# Antibody mutations at the interface with a Filifactor Fur-family regulator

The target was a Fur-family transcriptional regulator from Filifactor.

Target sequence: MSISSLKSYSALLKTKGIKPSFQRVKIMEFLQNNHIHPSVNDIYFALIKEIPSLSKTTVYNTLNLMKECSLVKILNIDETEAHYDINTHPHGHFMCTKCGEICDIDTKLDEGSCNLLDGYIVEHIEFTLFGICPKCRHRCSSN

Starting antibody Fv, numbered sequentially along each chain: VH: EVQLVESGGGLVQPGKSLKLSCEASGFTFNDDGSHWVRQAPGRGLESVAYINLDGTVTKYADAVKGRFTVSRDNAKNLLFLQMNILKSEDTAMYYCARGEDNLEYWGQGTMVTVSS VL: DIQMTQSPSSLPASLGDRVTINCQASQDISIFLNWYQQKPGKAPKLLIYYADILEDGVPSRFSGSGSGRDSSFTISSLESEDIGSYYCQQSENLPLTFGPGTKLEIK

Predicted structure:
Amino acid sequence: MSISSLKSYSALLKTKGIKPSFQRVKIMEFLQNNHIHPSVNDIYFALIKEIPSLSKTTVYNTLNLMKECSLVKILNIDETEAHYDINTHPHGHFMCTKCGEICDIDTKLDEGSCNLLDGYIVEHIEFTLFGICPKCRHRCSSN
Amino acid sequence: EVQLVESGGGLVQPGKSLKLSCEASGFTFNDDGSHWVRQAPGRGLESVAYINLDGTVTKYADAVKGRFTVSRDNAKNLLFLQMNILKSEDTAMYYCARGEDNLEYWGQGTMVTVSS
Amino acid sequence: DIQMTQSPSSLPASLGDRVTINCQASQDISIFLNWYQQKPGKAPKLLIYYADILEDGVPSRFSGSGSGRDSSFTISSLESEDIGSYYCQQSENLPLTFGPGTKLEIK
Repeated sequence: MSISSLKSYSALLKTKGIKPSFQRVKIMEFLQNNHIHPSVNDIYFALIKEIPSLSKTTVYNTLNLMKECSLVKILNIDETEAHYDINTHPHGHFMCTKCGEICDIDTKLDEGSCNLLDGYIVEHIEFTLFGICPKCRHRCSSN
Repeated sequence: EVQLVESGGGLVQPGKSLKLSCEASGFTFNDDGSHWVRQAPGRGLESVAYINLDGTVTKYADAVKGRFTVSRDNAKNLLFLQMNILKSEDTAMYYCARGEDNLEYWGQGTMVTVSS
Repeated sequence: DIQMTQSPSSLPASLGDRVTINCQASQDISIFLNWYQQKPGKAPKLLIYYADILEDGVPSRFSGSGSGRDSSFTISSLESEDIGSYYCQQSENLPLTFGPGTKLEIK
């Protein structure tokens, strides 16, 4: 990671009221460079070799601080564990039911398609699609 | 107000044991790492021990490995340093400090004197 | 362990002077260097972390710079309240290690 990136992540955390630390900066870097919607376990196992003092509790607490200040969103679309999304703008997700991969969908639901919109103020729309991704649909034995 | 208060220092003979305590108040104790840092009279600062936020990782300076043990009780907001087989070179003011890699909060210290 | 050195070990200076303290690490520590002030009889106080970021409430006359093995700390215009000892500290590896300190005195 470049020195300018380290300082940039540190400044962002500080602006959001999160005391920067090496571990917190590295978690932020991982999220920014890996748009894979990681779980706590994904982040922990990716970073433990570089940061032997890291614990899952540190990862969880850091993500919770970032969620509380809107640096990340929590995705509760996997029954076994929470996933985290550094993209906090409203958008949708697709989860592959065969491989478990989660990807972003840039398509948005139109406000006019909701019957409850008369007199209601909609602040954002989020949705999740479940199905089979192109990899899994094309994963065939090609003997 | 954020405070760290050390206790348990005193005069002790070489080869004996002593247990230091640090009580934290005014913040969530269990969301950050902690260190013990010592300062011999007229000397500089020396890191002694580290423990991460949940106690699963500890690290020690070479001079104290095998003799000192750091631990924490997050339910009571306490940090401990068990010092065994004390030597005259362990004579120092002992501070507890909070942080992983930059130490934002410090106690006022407790003096340990190891002398026959 | 990463060994840290500081120069000078003692620094007499006049009020209003620009004061610079240098710090060297035994290996590359990138920007992971902090500076502390310790006034006589008091615990250390964090001033600067990650080479050049001021801790909240620290006056702007304090600054830091550097990366790799060499870092420096500067007081742009010395004030009487700045008397004390100053320590650099690497945060690249555990255990954290401190420089031997620089004693700043008003002459």

All structures and binding outcomes here were predicted by computation, and none was measured.

## CDR-H3 and the light-chain framework

Heavy-chain N102Y, in CDR-H3, raised predicted affinity over the starting design. Asn102 had hydrogen-bonded to target Lys19 and the backbone of Pro20. Tyrosine kept the backbone bond and packed against both residues, whose hydrocarbon portions suit an aromatic ring. This packing apparently outweighed the loss of the Lys19 bond and of heavy-chain Asp101's contacts with target Ser21 and the Phe22 backbone. The mutant became the baseline for further mutations.

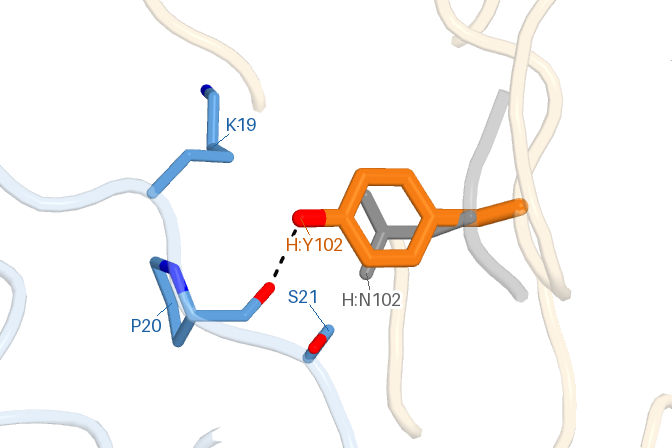
Heavy-chain N102Y near target Lys19, Pro20 and Ser21, with the old side chain gray, the new one orange and target residues blue. Here and below, any dashes link polar atoms that lie close in one sampled model; the discussion ignores those that don't recur across predictions.

Next door, heavy-chain D101I was predicted to bind far worse. Asp101 only grazed target Phe22 in the baseline, and the mutant could not be placed reliably on the target. Isoleucine may have been unsuitable because it cannot accept a side-chain hydrogen bond from the nearby backbone.

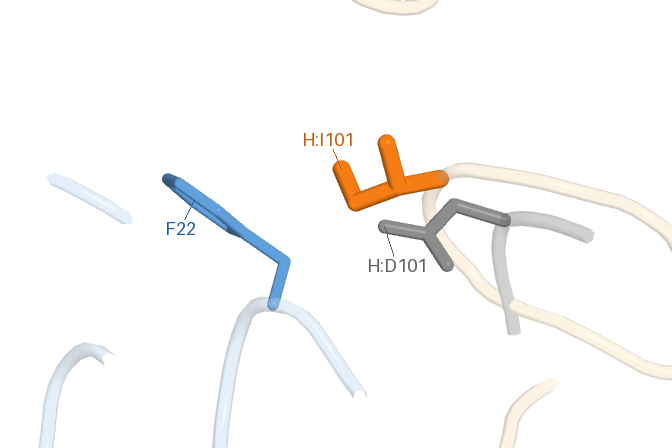
Heavy-chain D101I beside target Phe22.

With the light-chain framework mutation Y49Q, predicted affinity fell sharply. Tyr49 had packed against target Pro20, whereas glutamine merely brushed Lys14. Heavy-chain Asp54 and Asp101 gained contacts, but these did not compensate, suggesting that the ring against proline mattered.

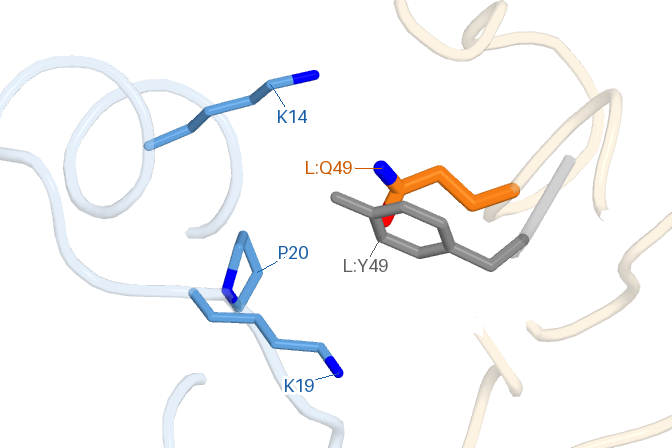
Light-chain Y49Q with target Lys14, Lys19 and Pro20.

## CDR-H2 and the light-chain loops

Heavy-chain N52Y had a strongly negative predicted effect. Asn52, in CDR-H2, had formed a hydrogen bond to the backbone of target Ser53. The mutant yielded no dependable binding arrangement, perhaps because a bulky ring could not reproduce the compact amide's bonding geometry.

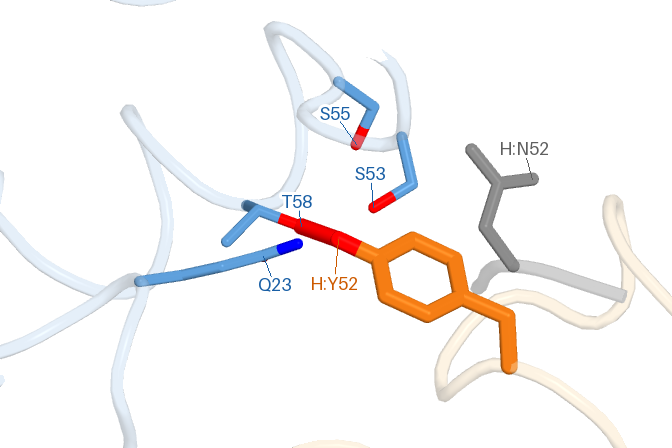
Heavy-chain N52Y with target Gln23, Ser53, Ser55 and Thr58.

Light-chain S30A, in CDR-L1, left predicted affinity about the same. Serine had made only glancing contact with target Ile3, and alanine made no consistent contact, so the hydroxyl seemed dispensable. The baseline retained serine.

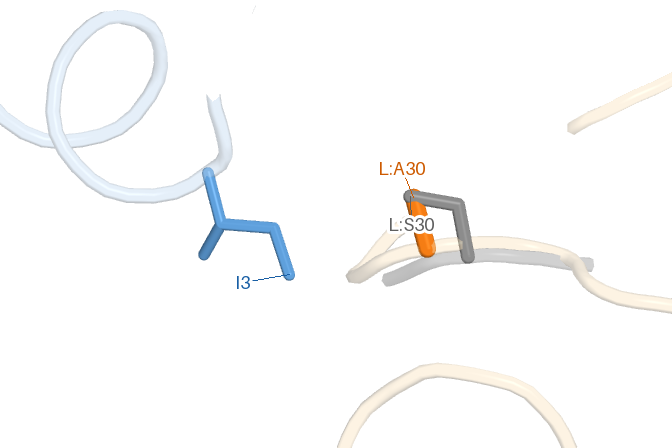
Light-chain S30A near target Ile3.

Predicted affinity dropped steeply with heavy-chain D54Y. Asp54, in CDR-H2, had hydrogen-bonded to target Ser55 and Thr57, whose hydroxyls are good partners for a carboxylate. With tyrosine, the complex could not be modelled with confidence; the large, neutral side chain probably fitted this polar site poorly.

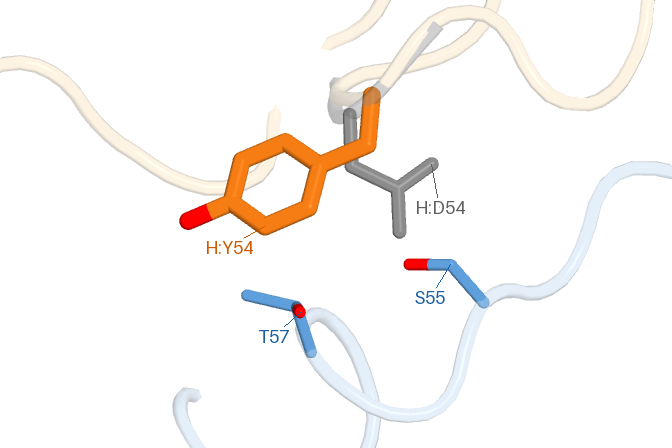
Heavy-chain D54Y beside target Ser55 and Thr57.

The more conservative heavy-chain D54N was also predicted to bind worse, though less severely. Asparagine made only marginal contact with target Ser55 and Thr57 in place of the hydrogen bonds. Since the two side chains are similar in size, the site appeared to prefer a charged acceptor.

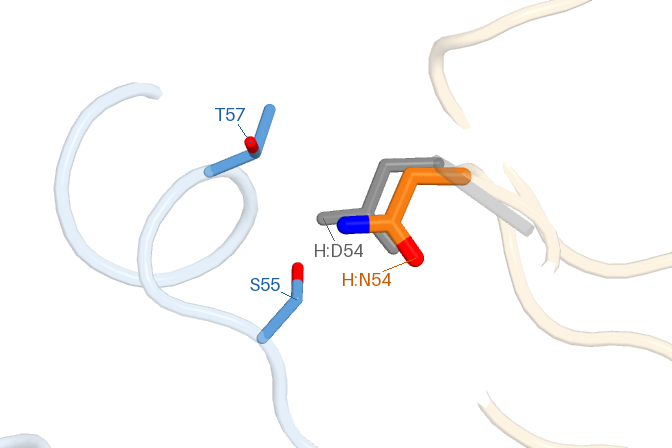
Heavy-chain D54N beside target Ser55 and Thr57.

For heavy-chain V57Y, also in CDR-H2, the predicted effect was positive. Valine had packed against target Ser53 alone, while tyrosine reached Pro52 as well, and heavy-chain Asp101 recovered its bond to the target Phe22 backbone. The broader ring plausibly helped by covering more of the loop. This mutation joined N102Y in the baseline.

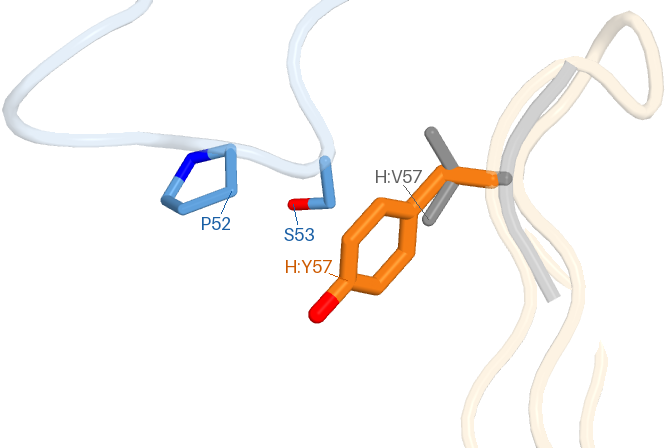
Heavy-chain V57Y with target Pro52 and Ser53.

Light-chain D52E, in CDR-L2, made little difference to predicted binding and was not kept. Both acids formed a salt bridge with target Lys7, whose flexible side chain could presumably accommodate either length. Elsewhere, heavy-chain Asp54 lost its bond to target Ser55 without evident cost.

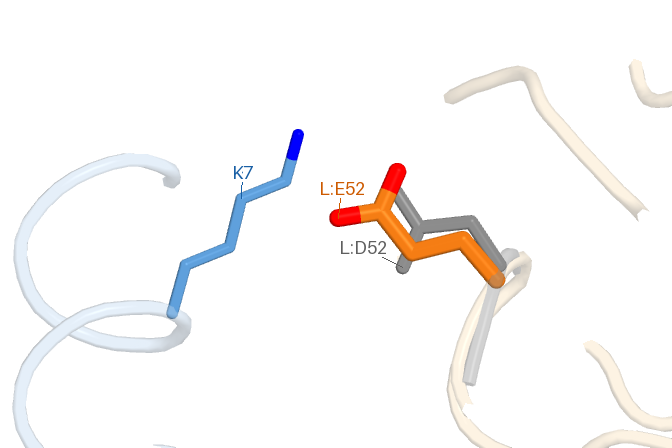
Light-chain D52E beside target Lys7.

Heavy-chain N52L lowered predicted affinity greatly. Leucine packed against target Ser53 but lacked asparagine's bond to its backbone, and heavy-chain Tyr50 lost its own packing there. Together with N52Y, this suggested that the position needed a small polar group more than added hydrophobic surface.

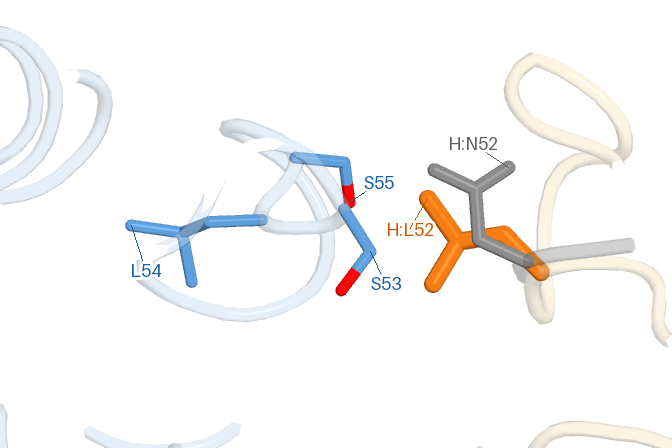
Heavy-chain N52L with target Ser53, Leu54 and Ser55.

Heavy-chain T56D, in CDR-H2, was predicted to bind better and entered the baseline. The position itself remained peripheral, trading a faint contact with target Ser55 for one with Tyr44. Nearby, heavy-chain Asp54 exchanged its Ser55 hydrogen bond for packing and gained bonds to the backbones of target Lys56 and Thr57, while heavy-chain Leu53 lost its packing on target Thr58. The benefit was therefore probably indirect, arising from a reseating of Asp54.

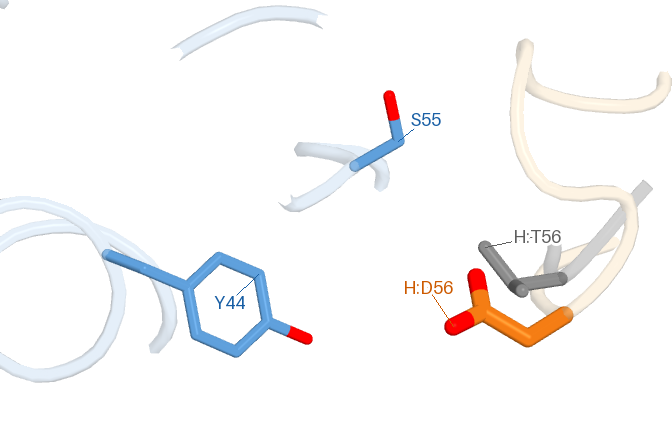
Heavy-chain T56D with target Tyr44 and Ser55.

## Polar contacts across the heavy-chain loops

The predicted effect of heavy-chain D101E was neutral, and aspartate stayed. In this baseline, Asp101 packed against target Ser21 and Phe22 and hydrogen-bonded to the Phe22 backbone; glutamate did the same. Set beside D101I, this implied that polar character mattered more than exact length.

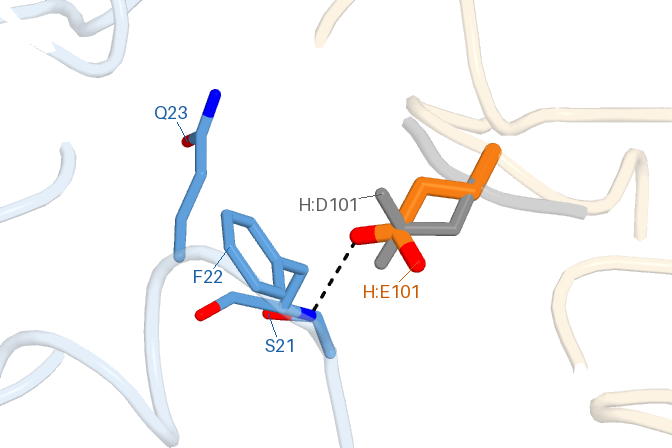
Heavy-chain D101E with target Ser21, Phe22 and Gln23.

Predicted affinity held roughly steady with heavy-chain D31N, in CDR-H1, which was not adopted. Aspartate had only skimmed target Arg24 and Asn61, and asparagine skimmed these and Thr58. Heavy-chain Tyr102 also lost its packing on target Lys19. With no salt bridge to Arg24 to lose, the charge apparently contributed little.

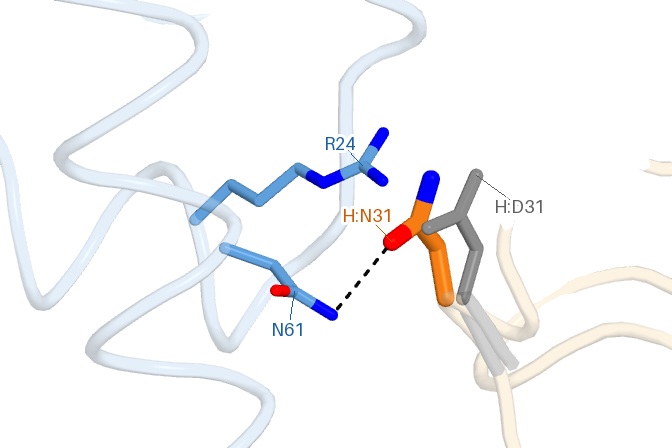
Heavy-chain D31N near target Arg24 and Asn61.

Heavy-chain D54L was predicted to bind much worse. Leucine preserved the packing on target Ser55 but lost Asp54's hydrogen bonds to the Thr57 side chain and the Lys56 and Thr57 backbones. As with tyrosine and asparagine, the likely cause was removal of a carboxylate well matched to these donors.

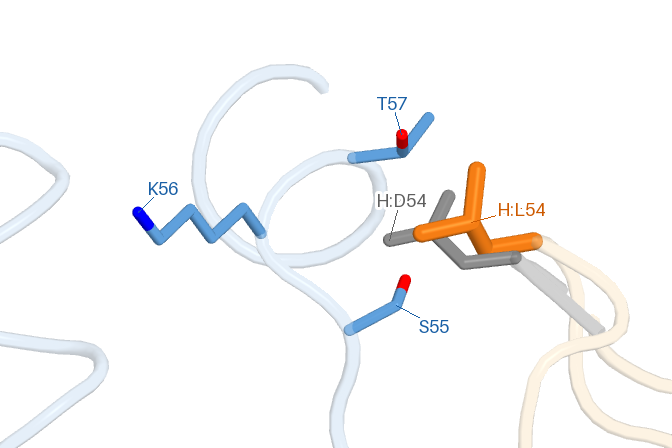
Heavy-chain D54L with target Ser55, Lys56 and Thr57.

## The assembled interface

The best design combined heavy-chain N102Y, V57Y and T56D. It was predicted to bind far better than the starting antibody, with a confidently modelled interface.

Its sequence was: VH: EVQLVESGGGLVQPGKSLKLSCEASGFTFNDDGSHWVRQAPGRGLESVAYINLDGDYTKYADAVKGRFTVSRDNAKNLLFLQMNILKSEDTAMYYCARGEDYLEYWGQGTMVTVSS VL: DIQMTQSPSSLPASLGDRVTINCQASQDISIFLNWYQQKPGKAPKLLIYYADILEDGVPSRFSGSGSGRDSSFTISSLESEDIGSYYCQQSENLPLTFGPGTKLEIK

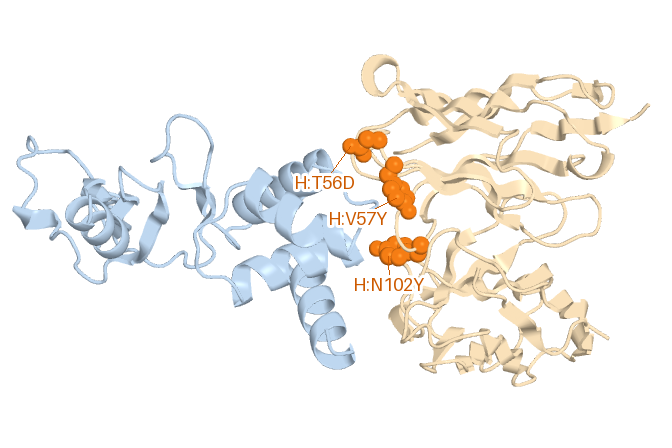
The whole final complex, with the target pale blue, the antibody pale orange and side chains differing from the start as orange spheres.

The predictions favored aromatic rings against the target's loop prolines: heavy-chain Tyr102 and light-chain Tyr49 in the Lys19–Pro20 region, and heavy-chain Tyr57 at Pro52 and Ser53. They also favored precise polar partners for the target backbone: heavy-chain Asn52 at Ser53, heavy-chain Asp54 at Lys56 and Thr57, and either acid at heavy-chain position 101 for Phe22. Aspartate at heavy-chain position 56 seemed to support the Asp54 contacts.

Target Lys7 accepted either acid at light-chain position 52. The model also paired heavy-chain Glu104 with target Lys19, and placed light-chain Ile31 and Phe32 against a largely hydrophobic patch of target Ile3, Leu6 and Phe22, although these three antibody residues were not varied. Light-chain position 30 and heavy-chain position 31 tolerated the conservative mutations tried.

The mutations to avoid, according to the predictions, were those that put hydrophobic or aromatic side chains in place of the polar anchors, neutralized heavy-chain Asp54, or removed the ring of light-chain Tyr49.